The binder, a 68-residue minibinder built from two helices, covers a patch of loops and strands on a bacterial bleomycin resistance protein. That surface mixes aromatic rings and prolines with charged side chains. Every structure and outcome here is a model's prediction, and none has been checked in the lab.

Target sequence: MRDFRDAKLMAKVLKQAFADRKTSLSHSQALEIVAAQFGYDQWNILSAKIEADDKAPPMRDGHVGIQPPIPIFRIFDVEKAMEFYCSFLGFTLDWEHRFGDNSPLYCQVSREGMILHLSEHAGDASPGARTFVRVTDAPALQAELAAKNYRYMKPGVQKAPWGLEVEVIDPFNNRITFCQQQGDGQDG

Starting design: MSQLEILKEEYEQAQRFFKESIEEYEEQAKKNPDSDAKGQLEFAKENLEYFKKKYKEYIEQYEAEEAQ

In silico complex, binder last:
């Protein structure tokens, strides 16, 4: 299998070939096409295998193997995004990709089981996306975020019929609701 | 739709969402002055101005190309 650098170069060439023919191809679409050319159903699978190749097995099962979805959030400024997702929310920047030095960024950030793609590419996602994420302890998350002293927000814990929520809004109006689910017998 | 048209729509959508957020946080700040709403209001206002600036820059680029 080609290494990670080969896959991203292939996506760059593919996107340029479409642009030469006056056809728009998003960065995420180009990466997914390249993943399919290597026999993987999704870019995140190929990327994870390349970055953790000593752990990822060859693809050999007949099972579809649908994985959890990865939301793509539209970002408009990398420095603002890294401050929000990495410094404030405690995400790790897993990998990043640009077709050139000043080209739009496409990257993956993660924290535990939560994975997001952040894209500067026009058309990869609409601004104002939302995602709902379960957490085990919403008050503990609130305390962590409050301790960061992020200039703009110290989100509170809100009670909803289905549990305790902490909502954050990024600089591009994307929203994440972190919810500690409490069933019909809520504590209050 | 061209890349420029997509970008314009995305910036307009972002502006609309932050205008709505400003209205919501202004109401919350009035009702609960000690809440986090004041910080969130400042955040929304700064980001609205960011998107207005970027939208204006793209219009100027478009108009310069049309004038050739």

Each variant is built on the incumbent, the best design so far, and compared with it. Mutations always name binder residues, and the residues they touch belong to the target.

## Position 7

Q: Leu7, in the first helix, rests against the target's Ala122. If L7F were made, would predicted binding suffer?

A: Yes, it would. The ring meets Phe76 instead of Ala122, and the binder's Tyr50 loses its hydrogen bond to the Phe76 backbone. The extra bulk may disturb the fit around that residue.

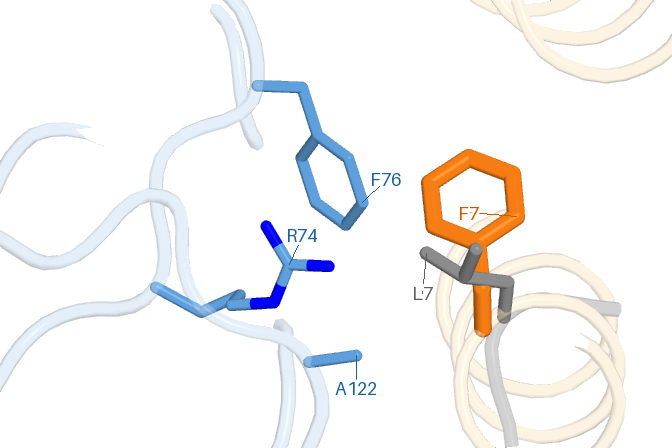
L7F near Arg74, Phe76 and Ala122, with the old side chain gray, the new one orange and target residues blue. In every panel, a dashed line is a polar contact in that particular model; the text counts only contacts that most of the models share.

## Positions 36 and 39

Q: In the second helix, Asp36 lies against Met153 and Lys154 and hydrogen-bonds to the Lys154 backbone, while Gly39 grazes Tyr152. Does D36K with G39D reduce predicted affinity?

A: Yes, sharply. Both new side chains only brush the target, and the binder's Glu42 and Tyr50 also lose contacts. Placing a positive charge beside the target's Lys154 is a plausible cause, though G39D may share the blame.

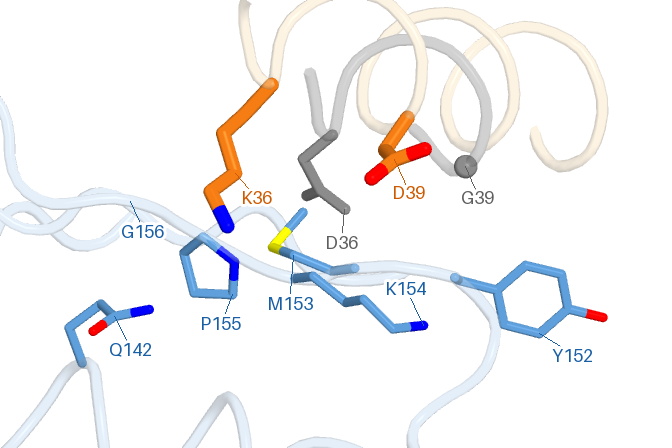
D36K and G39D beside the target's Tyr152, Met153, Lys154 and Pro155.

## Positions 3 and 10

Q: Gln3 hardly reaches the target. Its first-helix neighbor Glu10 forms a salt bridge with Arg74, hydrogen-bonds to the Gly123 backbone and touches Phe76, Ala122 and Pro127. How does Q3N with E10F rate?

A: Very harmful, most likely. The model cannot place this binder with confidence. Phenylalanine can supply neither of glutamate's polar interactions, which makes E10F the likelier culprit.

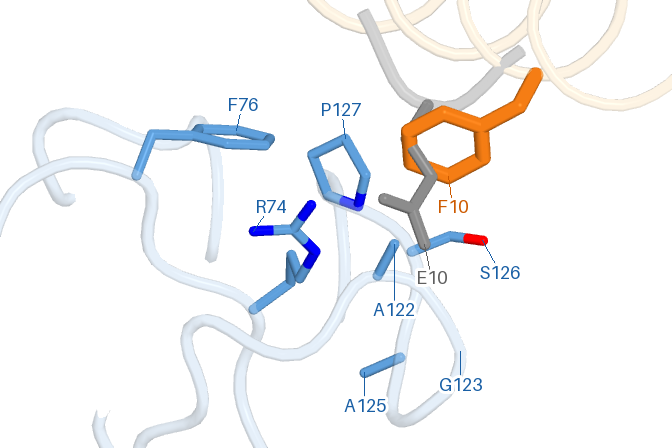
E10F among the target's Arg74, Phe76, Ala122, Gly123 and Pro127.

## Positions 13 and 46

Q: Gln13 skims Ser126 and Pro127, while Glu46, in the second helix, pairs with Arg151 and hydrogen-bonds to Tyr152. Should I prioritize Q13F with E46F?

A: No, predicted binding falls steeply, and no reliable pose emerges. Two large rings may fit poorly at these polar positions, but their effects cannot be separated.

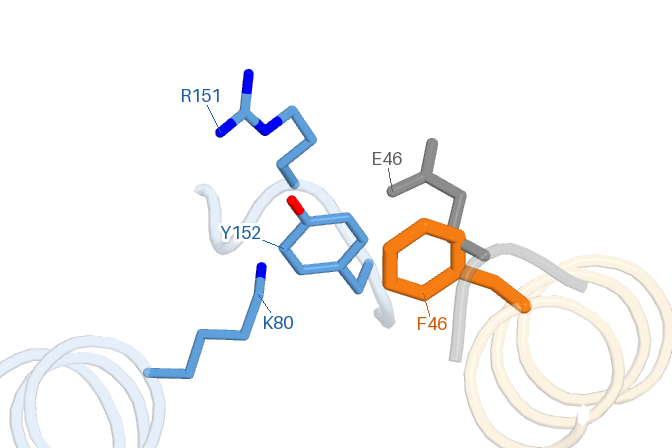
E46F with the target's Lys80, Arg151 and Tyr152.

## Positions 11 and 46

Q: Tyr11 leans on Phe76, and Glu46 holds Arg151 and Tyr152. Is Y11K with E46G better, worse or the same as the incumbent?

A: About the same, by prediction, so the incumbent stays. Neither new residue keeps a steady contact, and the binder's Glu10 loses some of its own. Gains elsewhere, including a salt bridge from Glu24 to the target's Arg175, may compensate. The Glu46 salt bridge looks dispensable here.

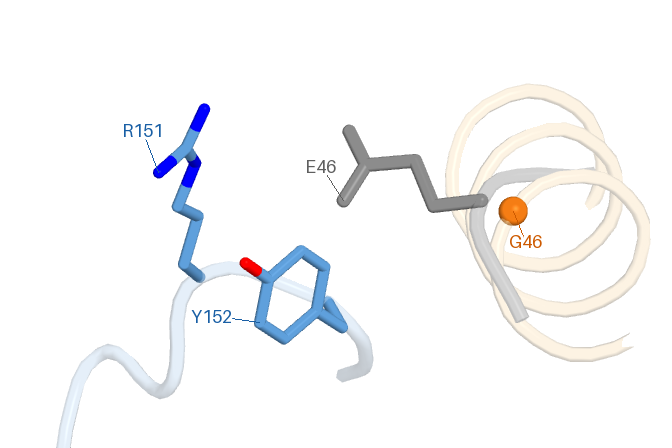
E46G beside the target's Arg151 and Tyr152.

## Position 25

Q: Tyr25, late in the first helix, lies on the strand residue Ile169. If Y25L were made, would predicted binding suffer?

A: Yes. Leucine makes no lasting contact, and the binder's Glu42 and Tyr50 lose interactions too. It is hydrophobic, but probably lacks the ring's reach.

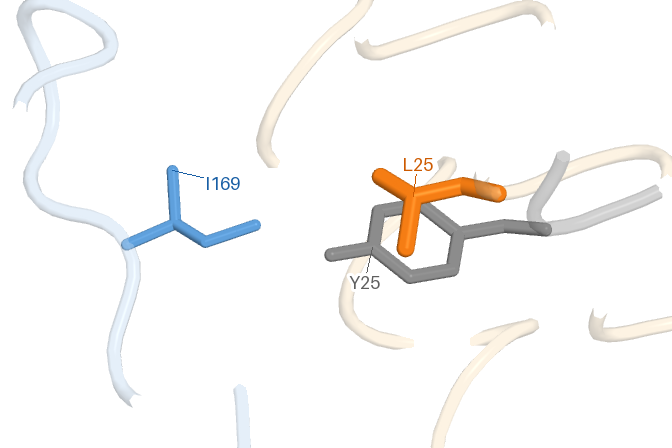
Y25L next to the target's Ile169.

## Positions 10, 25, 43 and 65

Q: Glu10 pairs with Arg74, Tyr25 touches Ile169, and Phe43 sits among Tyr152, Met153, Ile169, Asp170 and Pro171. Glu65 has no steady partner. Does combining E10Q, Y25L, F43Q and E65Y reduce predicted affinity?

A: Yes, drastically, leaving no trustworthy pose. Removing both a charge pair and a well-surrounded ring probably costs a lot, and Y25L is already unfavorable alone.

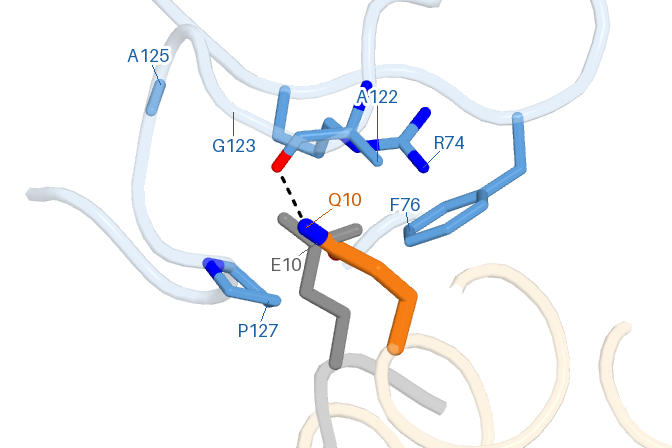
E10Q near the target's Arg74, Phe76, Gly123 and Pro127.

## Positions 18 and 25

Q: Phe18, midway along the first helix, contacts Pro171, Phe172 and Asn173, and Tyr25 contacts Ile169. How does F18W with Y25K rate?

A: Neutral, most likely, and the pair is not kept. Lys25 lets go of the target. Trp18 trades Phe172 for Ile169 and hydrogen-bonds to the Pro171 backbone, which may offset that loss.

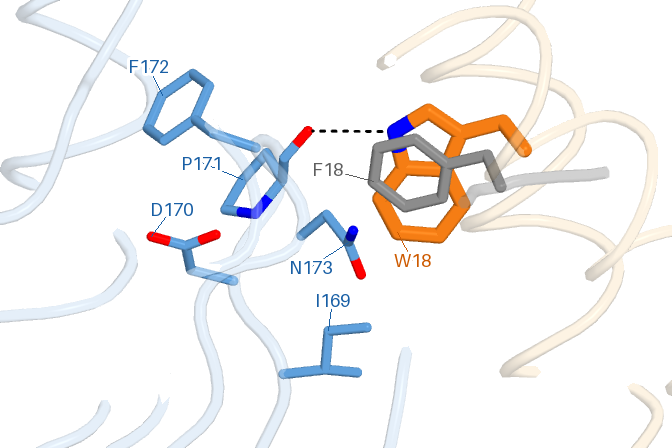
F18W against the target's Ile169, Pro171, Phe172 and Asn173.

## Positions 10, 18, 47 and 51

Q: Glu10 pairs with Arg74, Phe18 and Asn47 both touch Pro171, and Phe51 meets Phe76 and Phe172. Should I prioritize E10D, F18E, N47D and F51W together?

A: No, predicted binding drops heavily and the pose becomes uncertain. Two new acids facing the nonpolar Pro171 region could explain it, though no mutation is isolated.

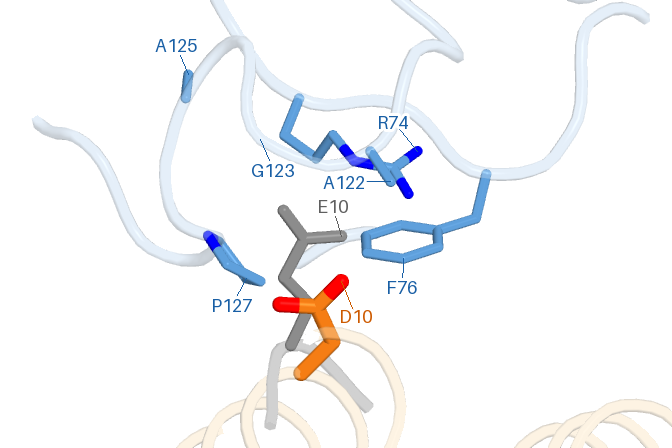
E10D, with the variant laid onto the earlier design's pose, near Arg74, Ala122, Gly123 and Pro127.

## Positions 17 and 51

Q: Phe17 covers Pro127, Gly128 and Asn173, while Phe51, in the second helix, touches Phe76 and Phe172. Is F17K with F51A better, worse or the same?

A: Better, by prediction, and this becomes the incumbent. Lys17 makes a backbone hydrogen bond with Asn173, Ala51 still touches Phe76, and the binder's Glu24 gains a salt bridge to Arg175. Several packing contacts disappear, so the contacts alone do not explain the gain. Shedding two rings may let the helices settle differently.

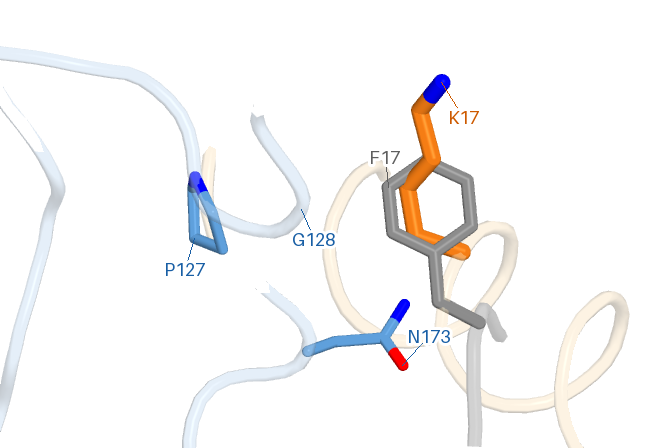
F17K beside the target's Pro127, Gly128 and Asn173.

## Positions 10, 13, 24 and 55

Q: Glu10 pairs with Arg74, Gln13 grazes Ser126, Glu24 pairs with Arg175 close to the like-charged Glu167, and Tyr55 rests on Phe76. If E10D, Q13S, E24Q and Y55S were made, would predicted binding suffer?

A: Yes, badly, and the model finds no convincing pose. Giving up the Arg175 salt bridge and a ring on Phe76 while shortening the acid at position 10 may be too much at once.

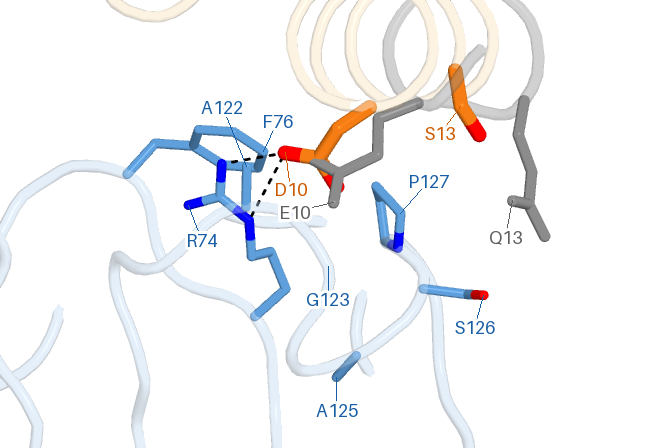
E10D and Q13S near the target's Arg74, Gly123, Ser126 and Pro127.

## Position 25 and its hydroxyl

Q: Tyr25 still lies on Ile169. Does Y25F reduce predicted affinity?

A: No, it raises it, and the mutation is carried forward. Phe25 keeps the Ile169 contact, and the binder's Glu46 gains a hydrogen bond to Tyr152. Since leucine and lysine both lose Ile169, the ring seems to be the useful part, with the hydroxyl unnecessary.

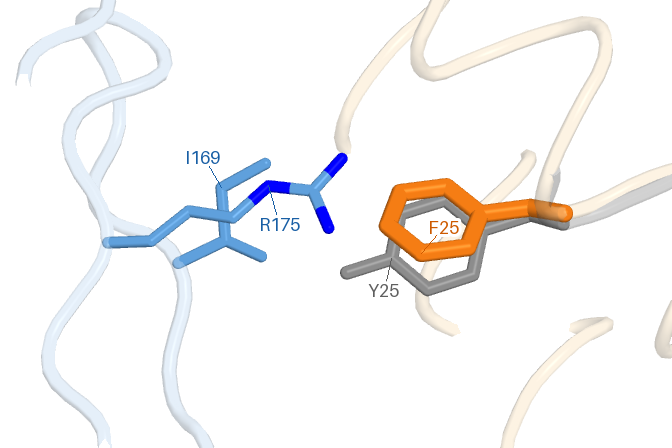
Y25F with the target's Ile169 and Arg175.

## Position 10

Q: Glu10 bridges to Arg74, touches Ala122 and Pro127, and hydrogen-bonds to the Gly123 backbone. How does E10D alone rate?

A: Harmful, most likely. Aspartate keeps the salt bridge and packing but misses Gly123, presumably because it is one carbon shorter. The binder's Leu7 and Lys54 also lose contacts, which may contribute in this background.

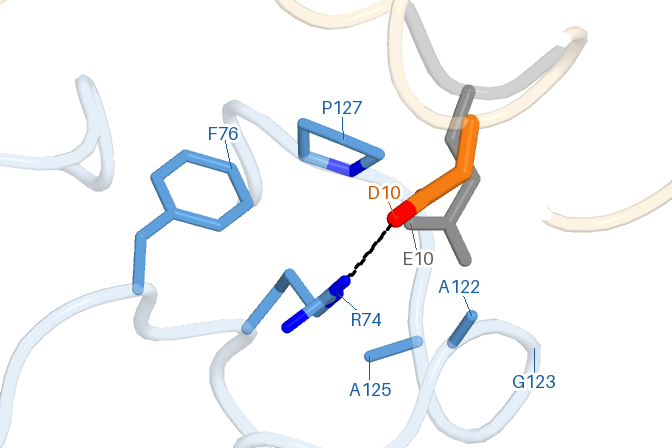
E10D among the target's Arg74, Ala122, Gly123 and Pro127.

## Positions 44 and 50

Q: In the second helix, Ala44 has no steady contact, while Tyr50 now hydrogen-bonds to Asp77 and lies against it and Lys80. Should I prioritize A44T with Y50F?

A: Yes, predicted binding rises, and both join the incumbent. Phe50 gives up the hydrogen bond but adds Phe76 to its packing, and Thr44 lightly touches Ile169 and Asn173. The binder's Asp36, Glu42 and Phe43 also gain contacts, suggesting a snugger second helix, though neither mutation can take sole credit.

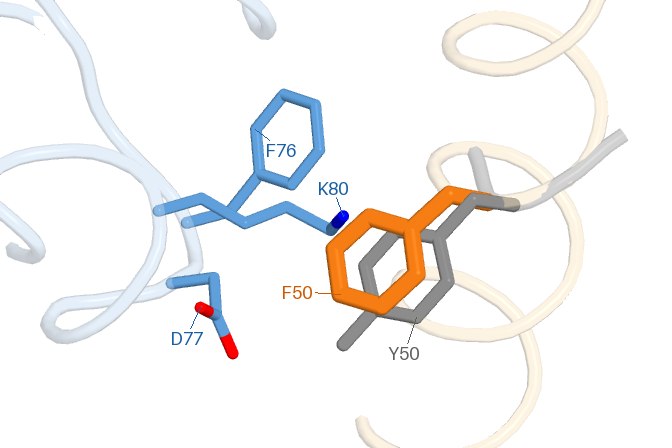
Y50F against the target's Phe76, Asp77 and Lys80.

## Positions 10, 40, 47 and 54

Q: Glu10 now contacts just Arg74 and Pro127. Gln40 brushes Tyr152, Met153 and Glu167, Asn47 touches Pro171, and Lys54 rests on Phe76. Is the variant with E10D, Q40K, N47M and K54V better, worse or the same?

A: Better, by prediction, and all four are kept. Lys40 forms a salt bridge and a hydrogen bond with Glu167, Met47 spans Lys80 and Pro171, and Val54 stays on Phe76. Asp10 retains Arg74 and adds Ala122, while the binder's Glu24 picks up Arg130.

Because E10D hurts alone, the other mutations may supply the gain. This incumbent also already lacks the Gly123 hydrogen bond, so shortening the acid may cost less.

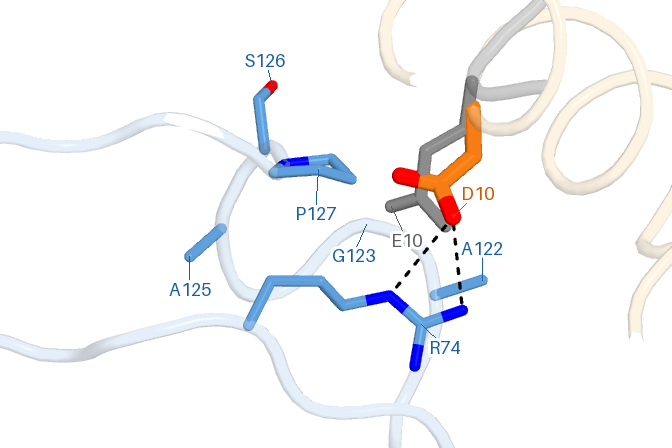
E10D with the target's Arg74, Ala122, Gly123 and Pro127.

## The final design

That last variant is the best overall, with a confidently modelled interface and far better predicted binding than the start. It carries E10D, F17K, Y25F, Q40K, A44T, N47M, Y50F, F51A and K54V.

Final sequence: MSQLEILKEDYEQAQRKFKESIEEFEEQAKKNPDSDAKGKLEFTKEMLEFAKKVYKEYIEQYEAEEAQ

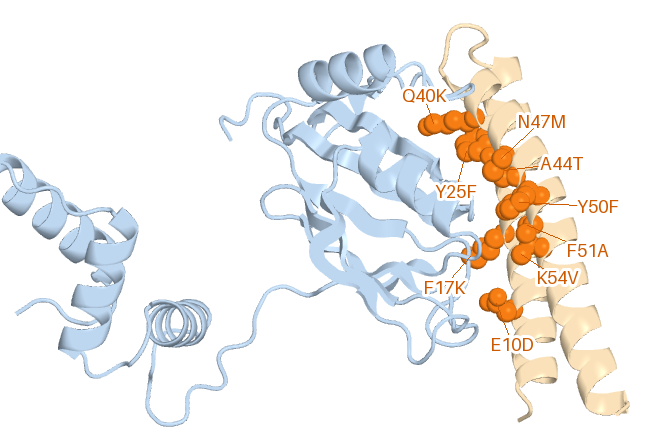
The whole final complex, with the target pale blue, the binder pale orange and side chains that differ from the start as orange spheres.

## What this target wants

The predictions favor a nonpolar center. Binder Phe43 sits between the target's Tyr152 loop and its Ile169 to Pro171 stretch, Phe18 covers Phe172, Phe25 reaches Ile169 and Met47 lies on Pro171. Around the target's Phe76, they favor rings at binder positions 50 and 55, with small side chains fitting at 51 and 54.

Around that center they favor matched charges: an acid at binder position 10 for Arg74, Glu24 for Arg130 and Arg175, and Lys40 for Glu167. Binder Asp36 hydrogen-bonds to the target's loop backbone, and lysine suits position 17.

They disfavor phenylalanine at 7 and leucine at 25. On the weaker evidence of combined mutations, they also argue against removing the charge at 10, reversing it at 36, putting rings at both 13 and 46, or placing polar side chains at 18 and 43.